# Fitting a minibinder to a Capnocytophaga zinc-ribbon protein

The surface this binder covers is a patch of hydrophobic side chains on several helices, bordered by loops and charged residues. It belongs to a transposase zinc-ribbon domain-containing protein from Capnocytophaga.

Target sequence, possibly a single domain of the protein: MKLFKGQSLLEFTERFKTDLDCEEYLASLKWEDGYCCRKCGHKKYQVRKDFSRTCNICGDTESPTAGTLFHRLKFGLRKAFFICFEMTTTTKGLSASQVARRYEISRQTAHYFMQKVREAMKSSESHKMNDSV

Starting minibinder, 64 residues long: MEDEDDEEVFEKFQAARFMFIIALLMASFDGPDNPQQREKARKDIRKAYDEFEKARDEFRKRFQ

Structure prediction before any mutation:
């Protein structure tokens, strides 16, 4: 039975055309349950052009990537999204050298990011995500 | 979801896996501790993992 992969990549590419598209997506995830200022707890805000949210009371501005592994990446957010997507679709391991060449980032940078993704995925699979409440 | 073809089942699995990876990276804190963001991130991981596990199980049943 043959697995389809090409059409999924095209749809992914059309959805995430820019770093800003990726920022919008992460913002939608981060504040899905509503905004709450990390500094003062106020719930009203203004949305910036980069989808950061600024608290109406204290003025604190929080980016969609703040406090996440996406924060302070040495490369653009769209590249990170594509690397993550490629890691979901290949049956053979994607190499850091292939990623570095394809996305024009250093091999060390690609290796570091890909290892963080793999470690997160391996930990969740090996330990069965147990969030007892 | 009746009569889903092989492509649709596979695409759902890939999408769920991608969502799970994103949730994991959103929960990986690289900065000052934020209890509200941490709690949100834990909820998002649980939801994304449940959807990924469901999609993975359906994929395995289809392509065993």
């Amino acid at each position: 039975m043959k697995l389809f992969k090409g059409q999924s990549l095209l749809e992914f590419t059309e959805r995430f055309k820019t770093d800003l598209d990726c920022e919008e997506y992460l913002a939608s995830l981060k504040w899905e349950d509503g905004y709450c200022c990390r500094k003062c707890g106020h719930k009203k805000y203004q949305v910036r052009k980069d989808f950061s949210r600024t608290c109406n009371i204290c003025g604190d501005t929080e980016s969609p990537t703040a406090g996440t592994l996406f924060h302070r990446l040495k490369f653009g957010l769209r590249k990170a999204f594509f690397i993550c997507f490629e890691m979901t679709t290949t049956t053979k391991g994607l190499s850091a050298s292939q990623v570095a060449r394809r996305y024009e980032i250093s091999r060390q940078t690609a290796h570091y990011f890909m290892q963080k993704v793999r470690e997160a995925m391996k930990s969740s699979e090996s330990h069965k995500m147990n969030d007892s409440v | 979801m009746e009569d889903e073809d092989d492509e649709e089942v596979f695409e759902k699995f890939q999408a769920a896996r991608f969502m799970f990876i994103i949730a994991l990276l959103m929960a990986s804190f690289d900065g000052p501790d934020n209890p509200q963001q941490r709690e949100k991130a834990r909820k998002d991981i649980r939801k994304a993992y449940d959807e990924f596990e469901k999609a993975r199980d359906e994929f395995r049943k289809r392509f065993q």

The binder lays its first helix across the patch, while a loop and a second helix run along the rim. All structures and binding effects here are computed rather than measured, and they may be mistaken. Each trial mutates the best design so far, called the template, and is compared with it.

## Trial 1: A23R/I45A

Would you expect A23R/I45A to help this binder engage the target?

Result: Yes, it is predicted to help. Ala23 in the binder's first helix has no steady partner, whereas arginine reaches the backbone of target Leu29 and forms a salt bridge with target Glu32. Binder position 45 makes no lasting contact either way. Arginine is the likelier contributor, though it is not tested alone. Both mutations enter the template.

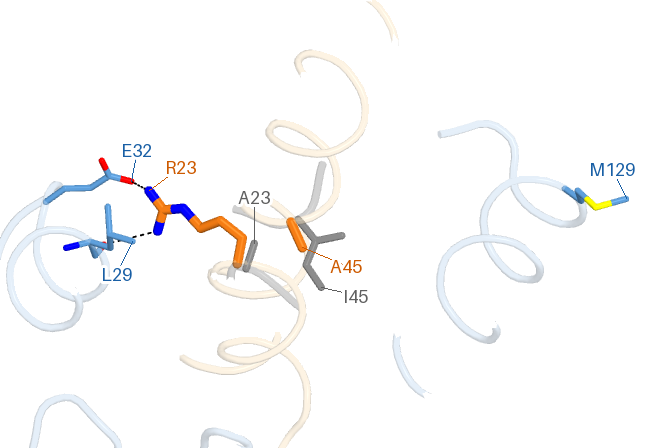
A23R/I45A near target Leu29, Glu32 and Met129, with old side chains gray, new ones orange and target residues blue. Throughout, dashed lines are the polar contacts of just the one model drawn; the text follows the consensus of the predictions, so the two can differ.

## Trial 2: D3W/F20N/Y49W

True or false: D3W/F20N/Y49W strengthens predicted binding.

Result: False; predicted binding gets far weaker, and the template stays. Beforehand, binder Phe20 grazes target Ser124, binder Tyr49 rests on target Lys128, and binder Asp3 has no partner. The variant cannot be placed reliably, so contacts cannot tell us which mutation hurts.

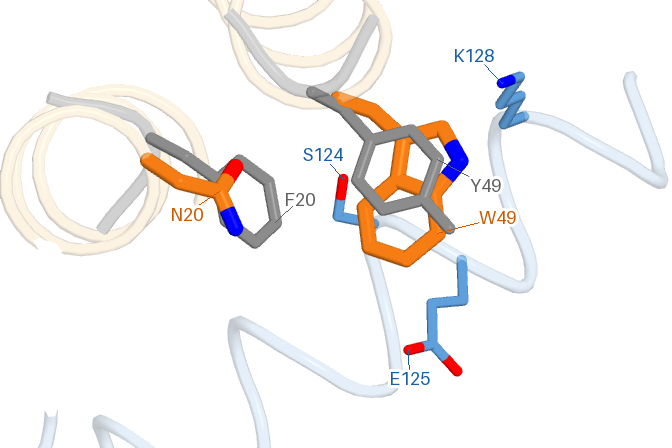
Y49W and F20N beside target Ser124, Glu125 and Lys128.

## Trial 3: Q14M/R23P/L24V

Consider Q14M/R23P/L24V. Does it raise, lower, or preserve modelled binding?

Result: It lowers modelled binding sharply and is discarded. No dependable complex emerges. Proline removes the binder arginine that pairs with target Glu32 and probably distorts the first helix. The changes at binder Gln14, against target Thr89, and binder Leu24, against target Ala120 and Met121, may also contribute.

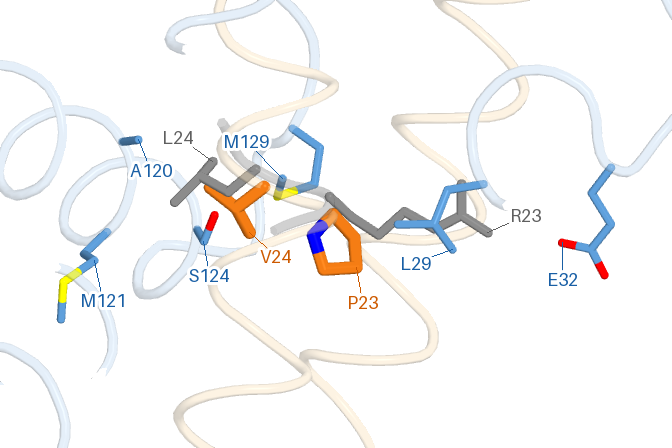
L24V and R23P with target Leu29, Glu32, Ala120 and Met121.

## Trial 4: E11R/L24A/F29G

If the binder carried E11R/L24A/F29G, would its predicted binding get stronger?

Result: Yes, it is predicted to get stronger, and all three mutations are kept. Arginine replaces an acid at binder position 11 and forms a salt bridge with target Glu11. The smaller binder Ala24 still meets target Ala120, while binder Phe20 settles against target Met121 and Ser124. In the binder's loop, Gly29 only skims target Gly67, where phenylalanine had rested. Better charge matching and less crowding could both matter.

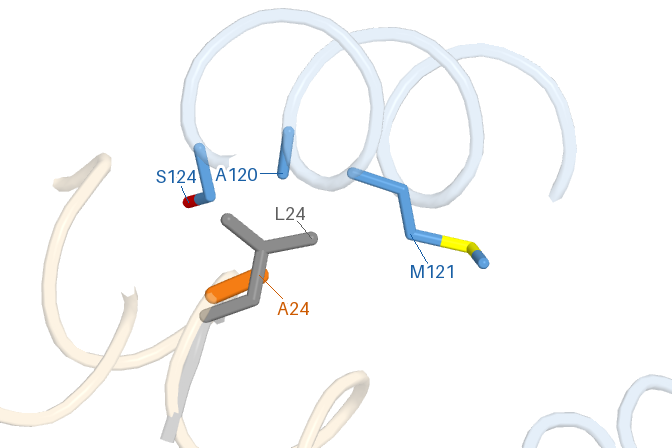
L24A beside target Ala120, Met121 and Ser124.

## Trial 5: S28N/F52Y

Would you expect S28N/F52Y to help the binder engage?

Result: No, predicted engagement seems unaffected, so the template stands. Binder loop position 28 leaves target Leu69 to lie against Ala120 and hydrogen-bond with Ser123, perhaps an even trade. Binder position 52 remains without a steady partner.

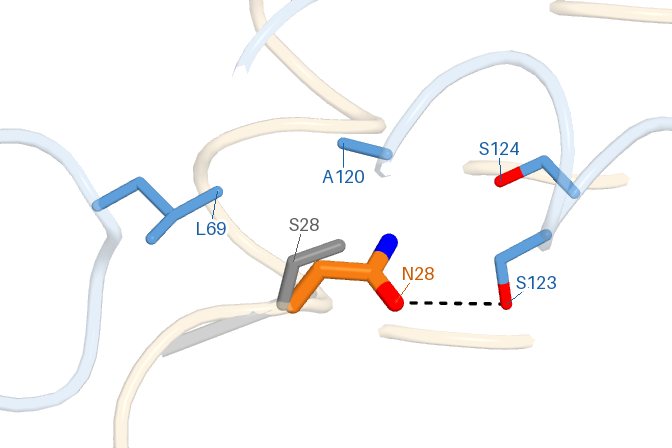
S28N among target Leu69, Ala120, Ser123 and Ser124.

## Trial 6: I21L/D30N/Y49F

True or false: I21L/D30N/Y49F strengthens computed binding.

Result: False; computed binding is essentially unchanged, and nothing is kept. Binder Leu21 retains isoleucine's contacts with target Cys84, Thr88 and Met121 and adds Val117. Binder Phe49 lies on target Glu125 as tyrosine did, suggesting the hydroxyl is dispensable. Binder position 30 loses only a glancing contact.

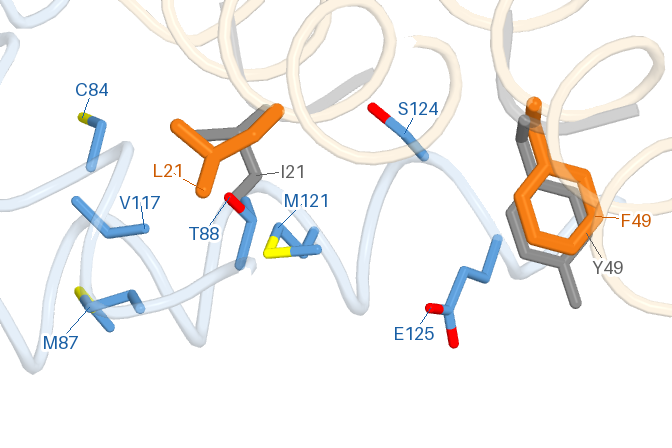
I21L and Y49F with target Cys84, Thr88, Val117, Met121 and Glu125.

## Trial 7: I21V/D44Y

Consider I21V/D44Y. Does it raise, lower, or preserve predicted binding?

Result: It preserves predicted binding, leaving the template as it is. Binder Val21 meets the same residues as isoleucine, so this site seems to accept several aliphatic shapes. Binder Tyr44 removes a negative charge near target Glu32 and hydrogen-bonds to target Asp33. However, binder Lys40 loses its salt bridge to that glutamate, possibly cancelling any gain.

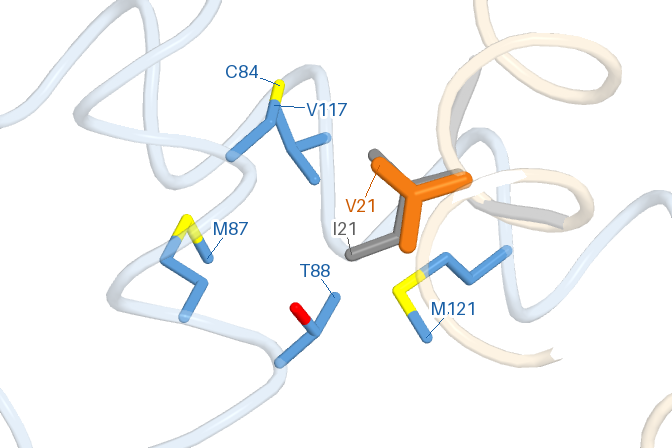
I21V facing target Cys84, Thr88 and Met121.

## Trial 8: Q14I/S28N/D33L

If the binder carried Q14I/S28N/D33L, would its modelled binding get stronger?

Result: Yes, modelled binding gets stronger, and this becomes the template. Binder Ile14 covers target Thr88 as well as Thr89, plausibly suiting their methyl groups. Binder Leu33 rests on target Ala66 and Gly67, where aspartate had no steady hold. Binder Asn28 hydrogen-bonds to target Ala120, Ser123 and Ser124, and binder Pro32 and Asn34 gain hydrogen bonds to target Arg38. Since S28N brought no gain in trial 5, the new hydrophobic residues, or the combination, probably explain the improvement.

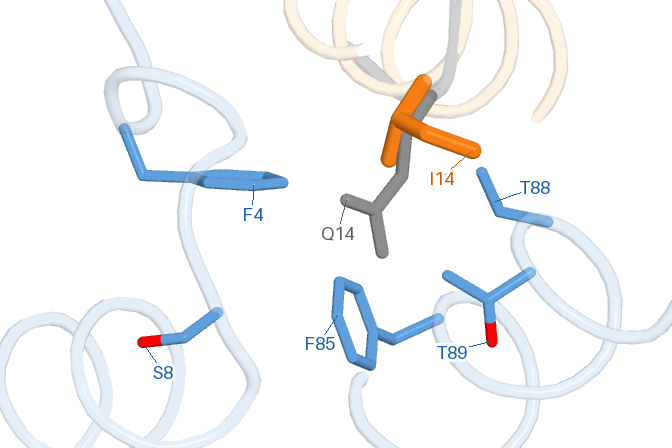
Q14I near target Phe85, Thr88 and Thr89.

## Trial 9: D3P/R17H/N34A

Would you expect D3P/R17H/N34A to help engagement?

Result: No, computed engagement seems unaffected, and the template is retained. Binder His17 stays against target Thr88 but lacks arginine's hydrogen bond to its backbone. Binder Ala34 gives up the bond to target Arg38, and binder position 3 stays unengaged. New contacts elsewhere, including binder Pro32 leaning on target Arg38, may compensate.

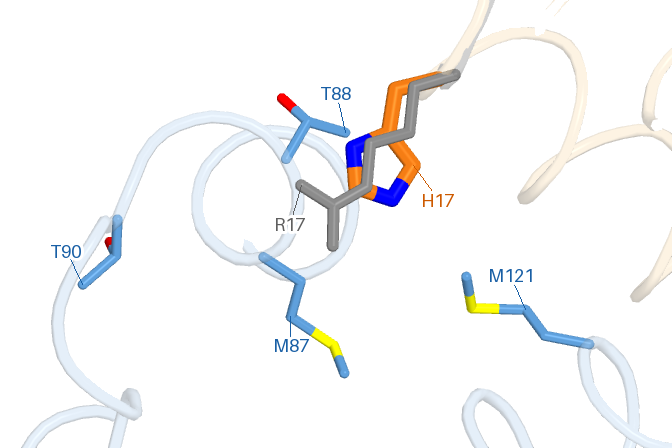
R17H beside target Met87, Thr88 and Thr90.

## Trial 10: R17M/Q37F

True or false: R17M/Q37F strengthens predicted binding.

Result: False; predicted binding gets weaker, and the pair is dropped. Binder Met17 touches target Thr88 without a hydrogen bond. In the second helix, binder Phe37 abandons glutamine's contact with target Arg38 and its bond to Glu62, lying on target Lys30 instead. Trial 9 tolerated losing the bond at position 17, so suspicion falls more on Q37F.

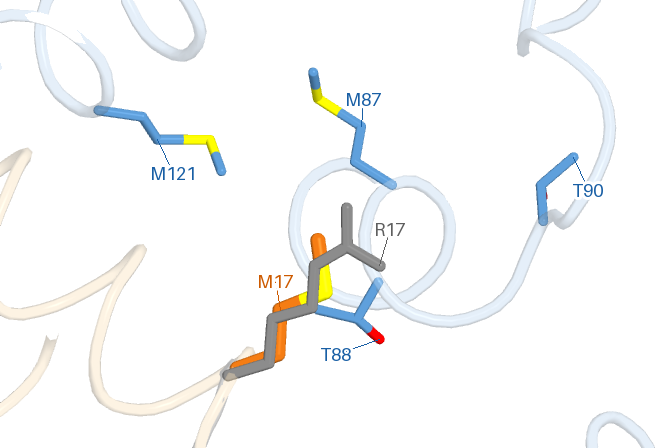
R17M beside target Met87, Thr88 and Thr90.

## Trial 11: R17H/P32S/F52Y

Consider R17H/P32S/F52Y. Does it raise, lower, or preserve computed binding?

Result: It preserves computed binding and is not adopted. Binder His17 again touches target Thr88 without bonding to it. Binder Ser32 keeps proline's backbone bond to target Arg38 and adds a hydrogen bond to target Gly67, with no evident benefit. Binder Tyr52 finds no lasting partner.

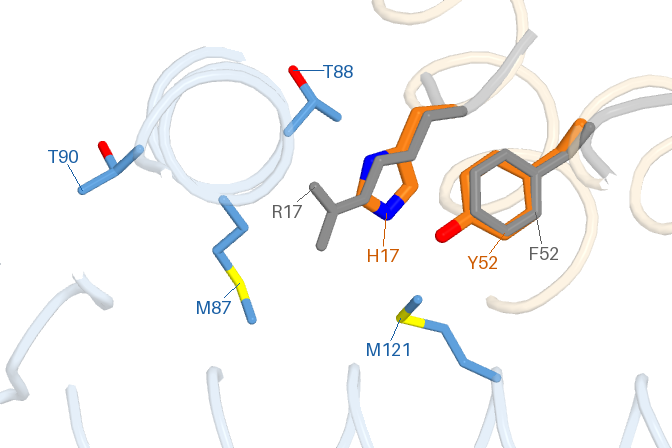
R17H and F52Y, with target Met87, Thr88, Thr90 and Met121.

## Trial 12: M19Y/F20Y

If the binder carried M19Y/F20Y, would its predicted binding get stronger?

Result: No, predicted binding stays about the same, so neither is kept. Binder Tyr19 extends beyond target Leu29 to Met1 and Leu3. Binder Tyr20 hydrogen-bonds to the backbone of target Met121 but leaves Glu125, and binder Asn28 loses its bond to target Ala120. The gains and losses may balance.

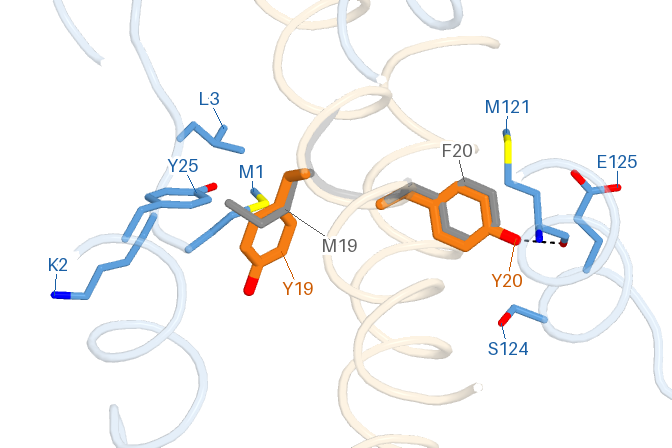
M19Y/F20Y with target Met1, Leu3, Met121 and Ser124.

## Trial 13: R17H/P32S

Would you expect R17H/P32S to help the binder engage?

Result: No, modelled engagement seems unaffected, and the template holds. Binder His17 rests on target Thr88, while binder Ser32 bonds to target Gly67 in place of Arg38. The outcome matches trial 11, suggesting that F52Y contributes little there.

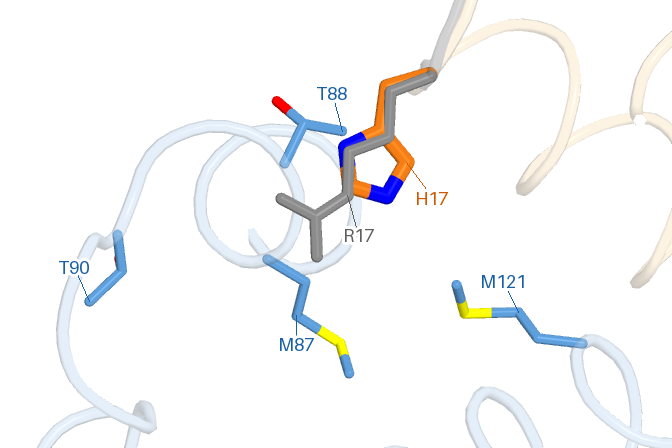
R17H near target Met87, Thr88 and Met121.

## Trial 14: R11Y/M26H

True or false: R11Y/M26H strengthens modelled binding.

Result: False; modelled binding gets weaker, and both are set aside. Binder Met26 nestles among target Leu26, Leu29, Lys30 and Thr68, but the more polar, rigid histidine reaches only Thr68. Nearby binder Ile22 also loses target Tyr25 and Phe81. Poorer hydrophobic packing is a likely cause, although binder position 11 also loses its charge and shifts from target Gly6 to Ser8.

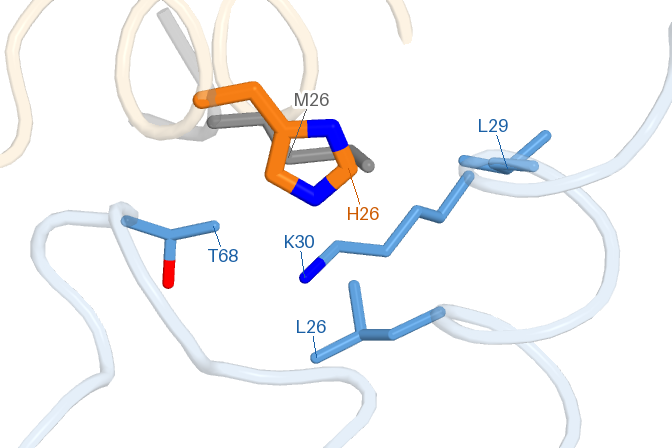
M26H among target Leu26, Leu29, Lys30 and Thr68.

## Trial 15: D3P/N34A

Consider D3P/N34A. Does it raise, lower, or preserve predicted binding?

Result: It preserves predicted binding and is not carried forward. Binder Pro3 has no steady partner, and binder Ala34 only brushes target Arg38. As in trial 9, asparagine's hydrogen bond to that residue's backbone appears expendable.

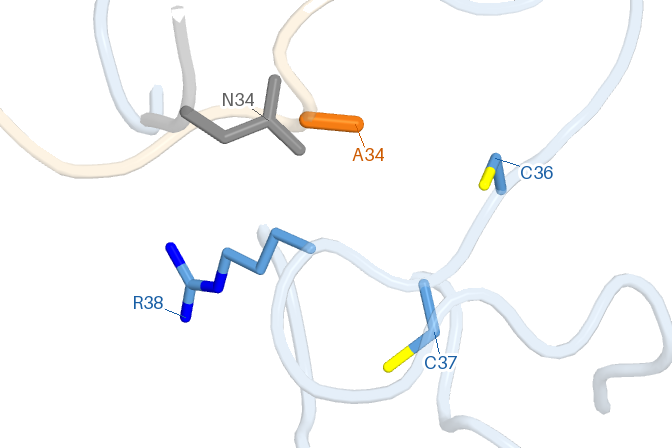
N34A beside target Cys36, Cys37 and Arg38.

## Trial 16: R17A/F18T/M26W

If the binder carried R17A/F18T/M26W, would its computed binding get stronger?

Result: No, computed binding weakens greatly, and the template stays. The variant has no trustworthy placement, so only the old contacts offer clues. Binder Phe18 sits in an aromatic pocket lined by target Phe12, Phe16, Tyr25, Phe81 and Phe85, which threonine probably cannot fill. Tryptophan may also crowd the site of binder Met26, and alanine removes the side chain that binder Arg17 lays against target Thr88.

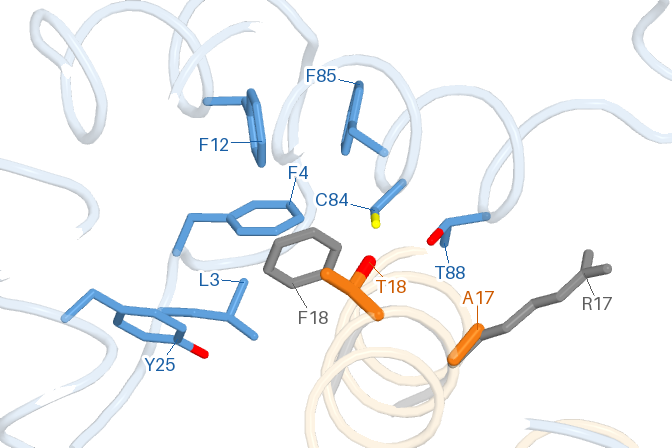
F18T and R17A, overlaid on the template's pose, with target Phe12, Tyr25, Phe85 and Thr88.

## Trial 17: R17K/F20L/R38Y

Would you expect R17K/F20L/R38Y to help engagement?

Result: No, predicted engagement seems unaffected, and the template is unchanged. Binder Lys17 meets target Thr88 without arginine's hydrogen bond, and binder Leu20 only grazes target Met121 and Ser124. Binder Tyr38 sits more fully on target Gly67 than arginine did, perhaps offsetting those losses.

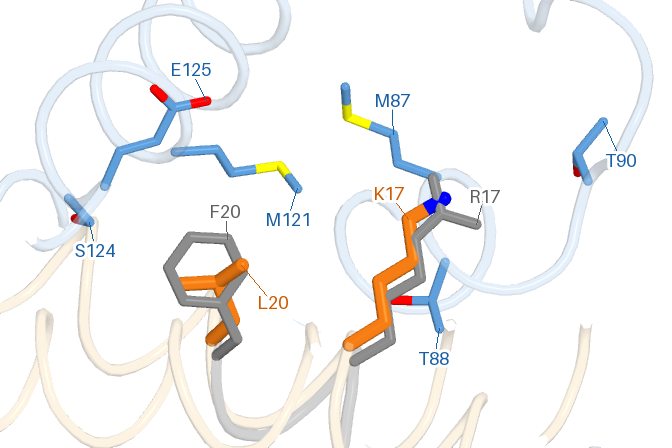
R17K and F20L with target Thr88, Met121, Ser124 and Glu125.

## The final design

The best design is the template from trial 8, carrying E11R/Q14I/A23R/L24A/S28N/F29G/D33L/I45A. It is predicted to bind far better than the start, and its interface is modelled with confidence.

Final sequence: MEDEDDEEVFRKFIAARFMFIIRALMANGDGPLNPQQREKARKDARKAYDEFEKARDEFRKRFQ

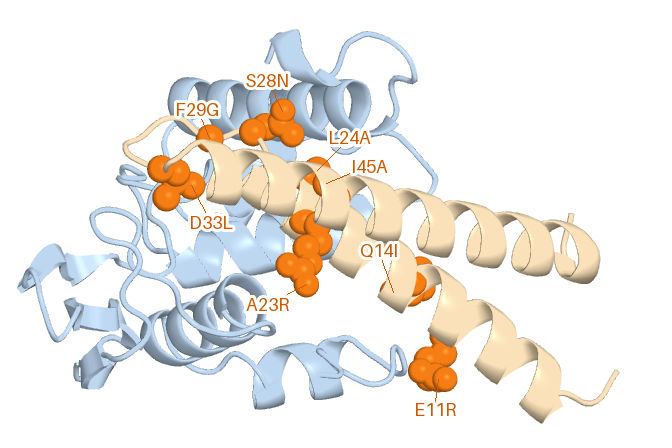
The whole final complex, with the target pale blue, the binder pale orange and side chains that differ from the start as orange spheres.

## What this target wants from a binder

The predictions favor a hydrophobic face on the binder's first helix. Phe18 fills the target's aromatic pocket, Ile22 and Leu25 lie against target Phe70, and flexible Met26 fits beside target Leu26 and Leu29. Binder position 21 accepts isoleucine, leucine or valine.

Around that core, the favored binder has Arg23 opposite target Glu32, Gln37 bonded to target Glu62, hydrophobic residues at 14 and 33, and small ones at 24 and 29. It also carries Asn28 and Arg11, although the latter's salt bridge comes and goes. These positions were changed in groups, so their individual worth is uncertain. Binder positions 17, 19, 32 and 34 tolerate some substitution, and extra hydrogen bonds at the rim do not reliably improve predicted binding.

The changes to avoid are those suspected in the variants predicted to bind worse: proline within the interface stretch of the binder's first helix, small polar residues at 18 or 20, histidine or tryptophan at 26, and phenylalanine in place of Gln37.